# Fitting a minibinder to a bacterial alpha-L-glutamate ligase

This site on a bacterial alpha-L-glutamate ligase poses a problem of mixed chemistry. Acidic and basic side chains lie close together, beside greasy strands and glycine-rich loops, so a charge that attracts one neighbor can repel the next.

The target: MGKINILLLGVGGNVTQGILAVLNKKREQYNVIGACISEESIGLYMCDKSYISPLASEATFIKWLIDICNKEKIDIIFTGVEEIIFKIIENEEFIKNSTKAIFIGSSLEKLKIGNDKLKTCEWLKENNLNYPCFADGNKNSEIQELIKKVGFPLIAKPKNGKGSQGINILNSYDQLTNIEELDKYVIQEYLGSDNEEYTVGCYSNKEGKTQDIIIMKRKLKYGTTFMAEIVQNELVYQEARKICDLFQPKGPLNIQMRVHNNKAICFELNVRFSGTTPFRAEWGYNDVEAIIQEYIFNENIEGFLNPLKSAKGYRYFNEIYIDLEMERNLKKNNYSLNTGKNKEEKRIK

The starting 89-residue minibinder: MTEEELRELFRRAMRAFAKSNDQFVIQAEASNFISSLEKLFGPGDDEAFRRARFLLRRGNDDDLGEIYQLLLELGFKFLGFSDDDEFYE

All structures and outcomes here are model predictions, and none comes from an experiment. Each design is built on the running best and compared with it. Swaps and numbered residues belong to the binder unless marked as the target's.

## Glutamine 23 to lysine, glycine 59 to threonine

Problem: What does a positive charge do on helix 2, alongside a larger loop residue?

Solution: The design performs about the same in silico, so the start remains the running best. Lys23 turns a hydrogen bond to target Glu268 into a salt bridge, but sits near target Arg218, where repulsion may offset the gain. Thr59 adds contact with target Pro158 and Ile167.

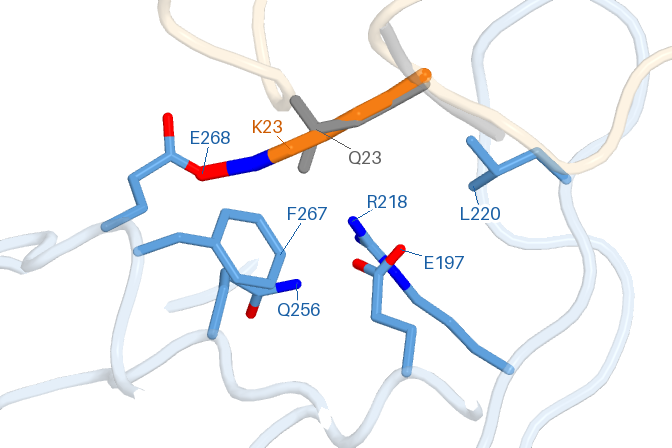
Glutamine 23 to lysine near target Arg218 and Glu268, with the old side chain gray, the new one orange and target residues blue. In every panel, a dashed line is a polar contact in that particular model; the text goes by what most predictions agree on, which may be fewer bonds.

## Aspartate 22 to glutamate, phenylalanine 54 to tyrosine, arginine 57 to glutamate

Problem: How does a longer loop acid fare with a hydroxyl and a charge reversal on helix 3?

Solution: This is a poorer predicted binder. Glu22 still reaches target Tyr190 and Arg258, and Tyr54 gains a hydrogen bond to target Glu83. However, Glu57 lacks the arginine's bond to the backbone of target Ser164, and Val25 leaves target Ile169.

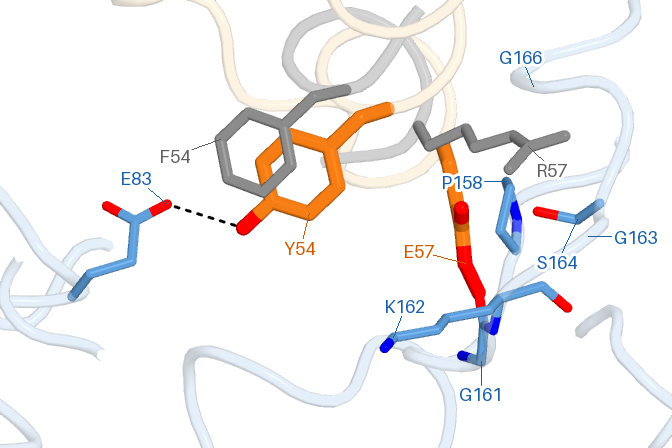
Arginine 57 to glutamate and phenylalanine 54 to tyrosine, with target Glu83, Gly161 and Ser164.

## Arginine 57 to lysine, aspartate 62 to glycine, leucine 64 to alanine

Problem: What follows from trimming side chains on helices 3 and 4?

Solution: The design underperforms in silico. Gly62 gives up contact with target Val15 and a salt bridge to target Arg272, a plausible cost. Lys57 loses the backbone bond to target Ser164, while Ala64 still touches target Gly223.

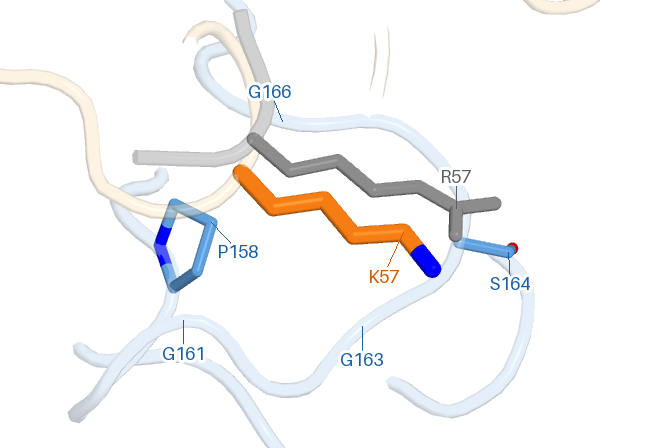
Arginine 57 to lysine beside target Gly161 and Ser164.

## Serine 31 to asparagine, phenylalanine 54 to tyrosine, tyrosine 68 to histidine

Problem: How does the target receive new polar groups on helices 2, 3 and 4?

Solution: The design is predicted to bind better and becomes the running best. Where serine only grazed the target, Asn31 hydrogen bonds to the backbone of target Gly166 and Ile167; an amide suits exposed backbone because it both donates and accepts. Tyr54 bonds to target Glu83, and His68 keeps the contact with target Tyr222. The credit cannot be divided.

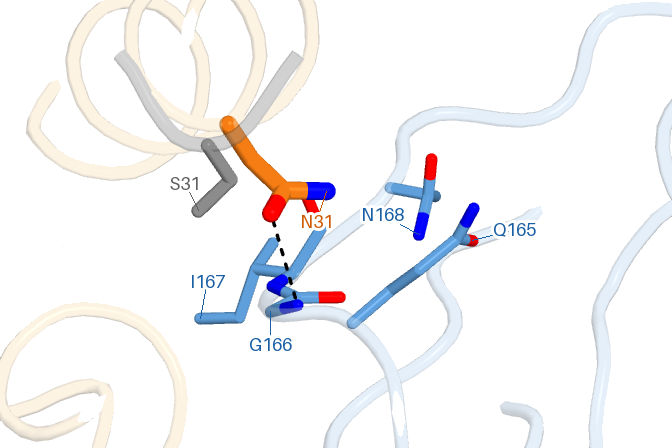
Serine 31 to asparagine against target Gln165, Gly166 and Ile167.

## Phenylalanine 17 to tyrosine, asparagine 21 to aspartate, alanine 28 to arginine

Problem: What do a hydroxyl and new charges do around helices 1 and 2?

Solution: Predicted binding is worse. Tyr17 and Arg28 keep their predecessors' contacts. Asp21 holds the backbone of target Leu220 but loses that of target Arg218, perhaps because a carboxylate cannot donate a hydrogen bond.

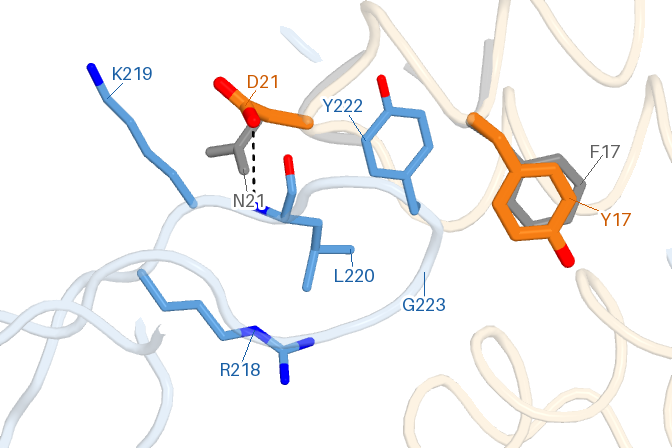
Asparagine 21 to aspartate and phenylalanine 17 to tyrosine, with target Arg218, Leu220 and Tyr222.

## Glycine 59 to serine, asparagine 60 to aspartate

Problem: How does the loop before helix 4 take a hydroxyl and an acid?

Solution: The pair outperforms in silico and is carried forward. Asp60 converts a hydrogen bond with target Arg272 into a salt bridge, which may outweigh its closeness to target Glu82. Ser59 settles against target Ile167, which glycine only brushed.

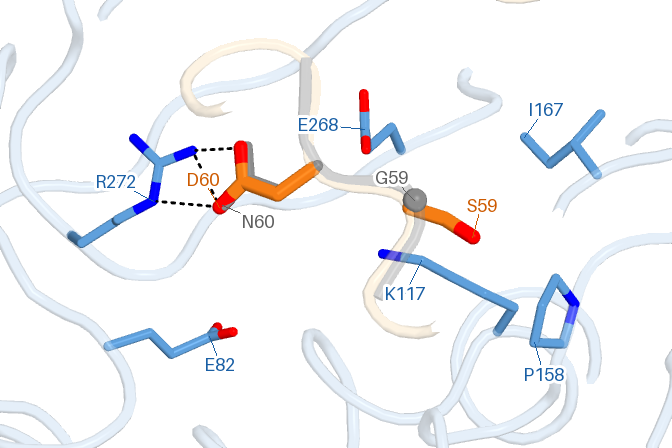
Asparagine 60 to aspartate and glycine 59 to serine, with target Glu82, Ile167 and Arg272.

## Lysine 19 to histidine, aspartate 62 to glutamate, aspartate 83 to proline

Problem: What comes of a longer acid on helix 4, with swaps outside the interface?

Solution: This better predicted binder becomes the running best. Glu62 trades its salt bridge with target Arg272 for hydrogen bonds to target Asn14 and the backbone of target Gly275, while Asp61 picks up that arginine. The extra reach may help, though His19 and Pro83 could contribute without steady target contact.

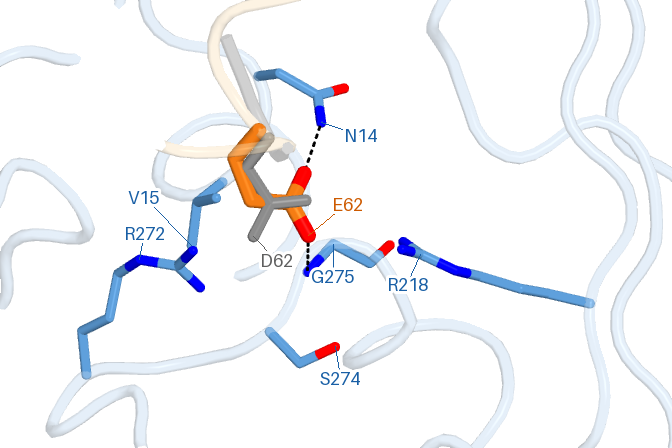
Aspartate 62 to glutamate among target Asn14, Val15, Arg272 and Gly275.

## Alanine 18 to glutamate, glutamine 23 to lysine, glutamate 62 to glutamine

Problem: What happens when charge is redistributed across helices 1, 2 and 4?

Solution: The design is predicted to bind far worse. Glu18 bonds to target Tyr222, and Lys23 again pairs with target Glu268. Gln62 keeps only target Val15, losing its hydrogen bonds despite its similar shape, which suggests that the carboxylate matters.

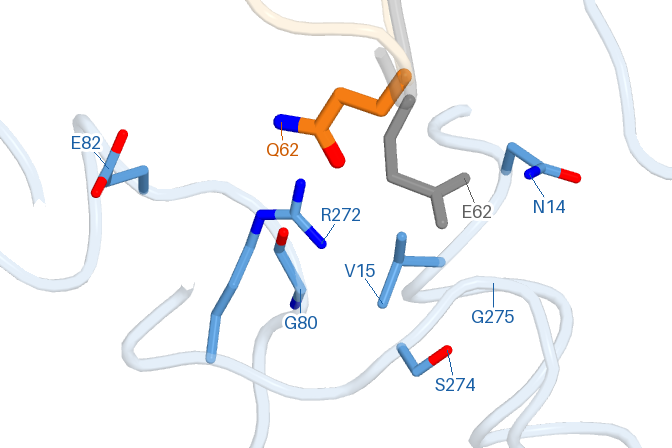
Glutamate 62 to glutamine near target Asn14, Val15 and Gly275.

## Asparagine 21 to tyrosine, aspartate 60 to threonine, glutamate 62 to leucine

Problem: How do less polar side chains fare in the loops and helix 4?

Solution: The result is a far poorer predicted binder. Tyr21 and Leu62 keep surface contact but lose their hydrogen bonds, and target Arg272 loses its salt bridges from positions 60 and 61. Packing seems a weak substitute here.

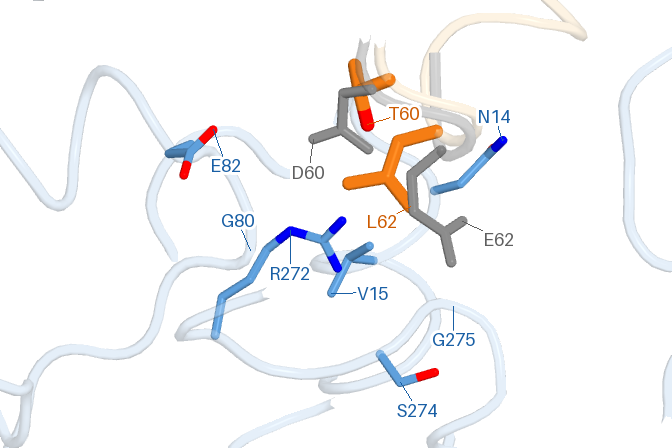
Glutamate 62 to leucine and aspartate 60 to threonine, with target Val15, Glu82 and Arg272.

## Glutamine 23 to arginine, aspartate 61 to serine, glycine 65 to phenylalanine

Problem: What does a more positive face with an added ring do?

Solution: It underperforms in silico. Arg23 pairs with target Glu268, and Phe65 bonds backbone to backbone with target Gly223. But Ser61 surrenders salt bridges to target Arg218 and Arg272, possibly leaving repulsion between Arg23 and target Arg218 unbuffered.

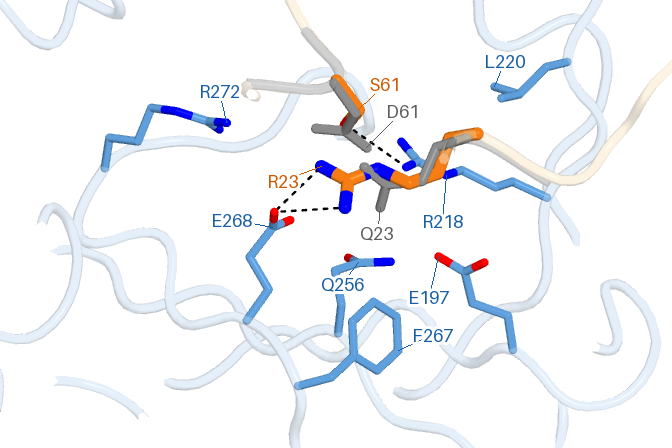
Glutamine 23 to arginine and aspartate 61 to serine, with target Arg218, Glu268 and Arg272.

## Alanine 18 to leucine, leucine 56 to phenylalanine, glutamate 62 to tyrosine

Problem: How does the interface respond to bulkier helices?

Solution: Predicted binding is far worse. Leu18 still touches target Tyr222, and Phe56 meets target Gly166, whose bond to Asn31 disappears. Tyr62 lies against target Asn14 and Val15 without glutamate's hydrogen bonds, a likely cost.

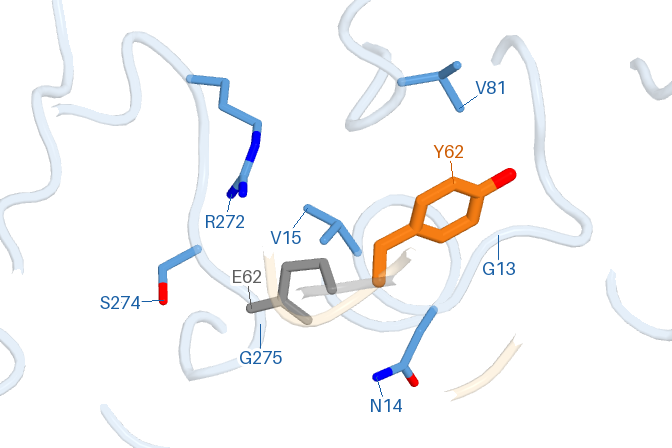
Glutamate 62 to tyrosine beside target Asn14 and Val15.

## Phenylalanine 17 to tyrosine, asparagine 21 to isoleucine, glycine 65 to glutamate

Problem: What do a hydroxyl, a greasy loop residue and another helix 4 acid bring?

Solution: They make a poorer predicted binder. Ile21 touches target Lys219, but its hydrocarbon side chain cannot bond to the backbone of target Arg218 or Leu220. Tyr17 changes no contacts, and Glu65 finds no firm partner.

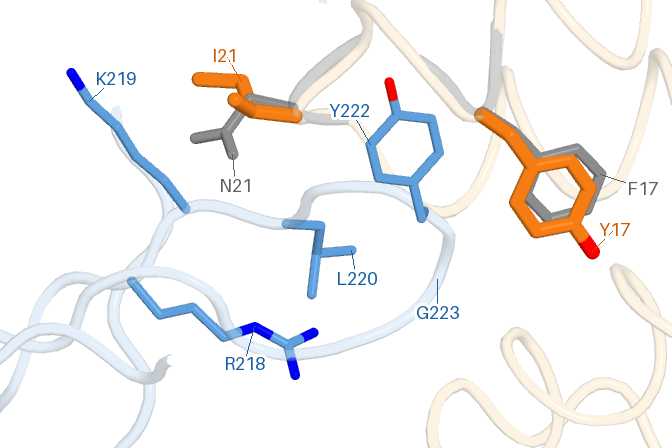
Phenylalanine 17 to tyrosine and asparagine 21 to isoleucine, with target Lys219, Leu220 and Tyr222.

## Asparagine 21 to isoleucine, arginine 58 to tyrosine

Problem: How does that isoleucine fare with an aromatic on helix 3?

Solution: The design is predicted to bind worse. Tyr58 exchanges a salt bridge to target Glu82 for hydrogen bonds to target Glu82 and Asn115. Ile21 again loses the backbone bonds, and either change could be responsible.

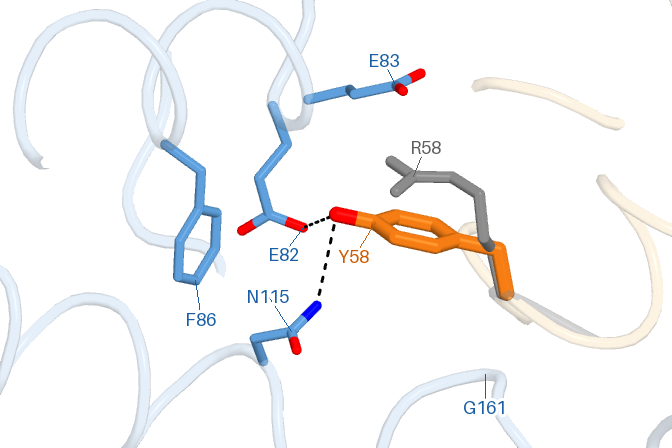
Arginine 58 to tyrosine near target Glu82 and Asn115.

## Phenylalanine 24 to histidine, asparagine 31 to serine, aspartate 60 to asparagine

Problem: What does a polar ring on helix 2 do when positions 31 and 60 revert?

Solution: The combination underperforms in silico. The smaller His24 keeps target Ile155, Ile167 and Phe267 but loses target Lys157, Tyr190 and Glu268, so it probably fills this largely greasy pocket less well. Ser31 drops the backbone bonds, and Asn60 the salt bridge.

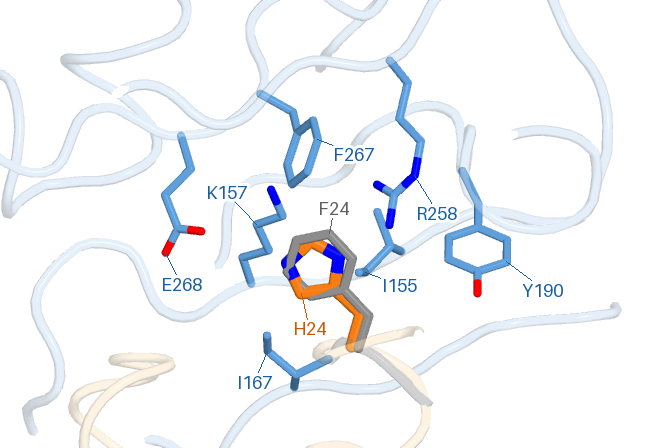
Phenylalanine 24 to histidine among target Ile155, Ile167, Tyr190 and Phe267.

## Glutamate 62 to tyrosine, tyrosine 88 to tryptophan

Problem: How do larger aromatics behave on helix 4 and the tail?

Solution: This is a far poorer predicted binder. Tyr62 bonds to target Ser274 instead of target Asn14 and Gly275, and Asp61 loses target Arg272. Trp88 only skims target Tyr222, where tyrosine made firm contact.

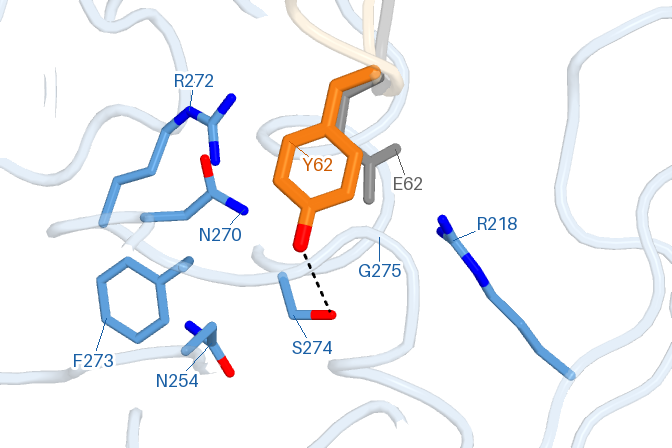
Glutamate 62 to tyrosine with target Arg272, Ser274 and Gly275.

## Phenylalanine 17 to methionine, aspartate 22 to glutamate, tyrosine 88 to serine

Problem: What follows from removing rings and lengthening a loop acid?

Solution: The design is predicted to bind worse. Met17 keeps its backbone bond to target Tyr222, but neither it nor Ser88 packs against that residue. Glu22 loses target Arg258, although the same swap kept it earlier, so length alone is an incomplete explanation.

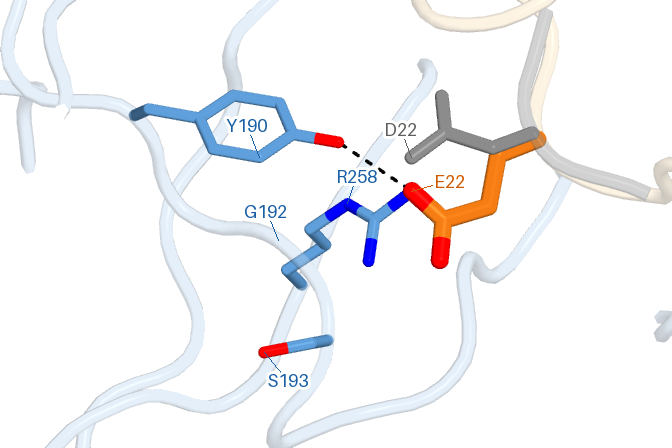
Aspartate 22 to glutamate near target Tyr190 and Arg258.

## What this target wants

The overall best carries His19, Asn31, Tyr54, Ser59, Asp60, Glu62, His68 and Pro83. It is predicted to bind far better than the start, with a confidently modelled interface.

Its sequence: MTEEELRELFRRAMRAFAHSNDQFVIQAEANNFISSLEKLFGPGDDEAFRRARYLLRRSDDEDLGEIHQLLLELGFKFLGFSPDDEFYE

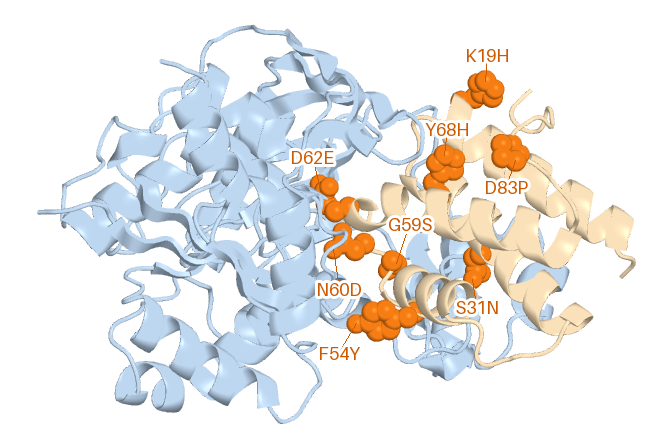
The final complex, with the target pale blue, the binder pale orange and side chains that differ from the start as orange spheres.

Because swaps came in groups, lessons about single positions are inferences. The predictions favor acids at 60 and 61 facing target Arg272 and, for 61, target Arg218. The strongest pattern is glutamate at 62, reaching target Asn14 and Gly275: every design that replaces it is predicted to bind far worse.

They also favor asparagines at 21 and 31 to grip exposed backbone, Phe24 in the pocket around target Ile155 and Phe267, and rings at 17 and 88 against target Tyr222. Asp22 pairs with target Arg258, while Tyr54 and Arg58 meet target Glu83 and Glu82.

In these predictions, the things to avoid are neutralizing the acidic stretch, replacing backbone-binding amides and stripping aromatic contacts. A positive charge at 23, close to target Arg218, brings no evident gain.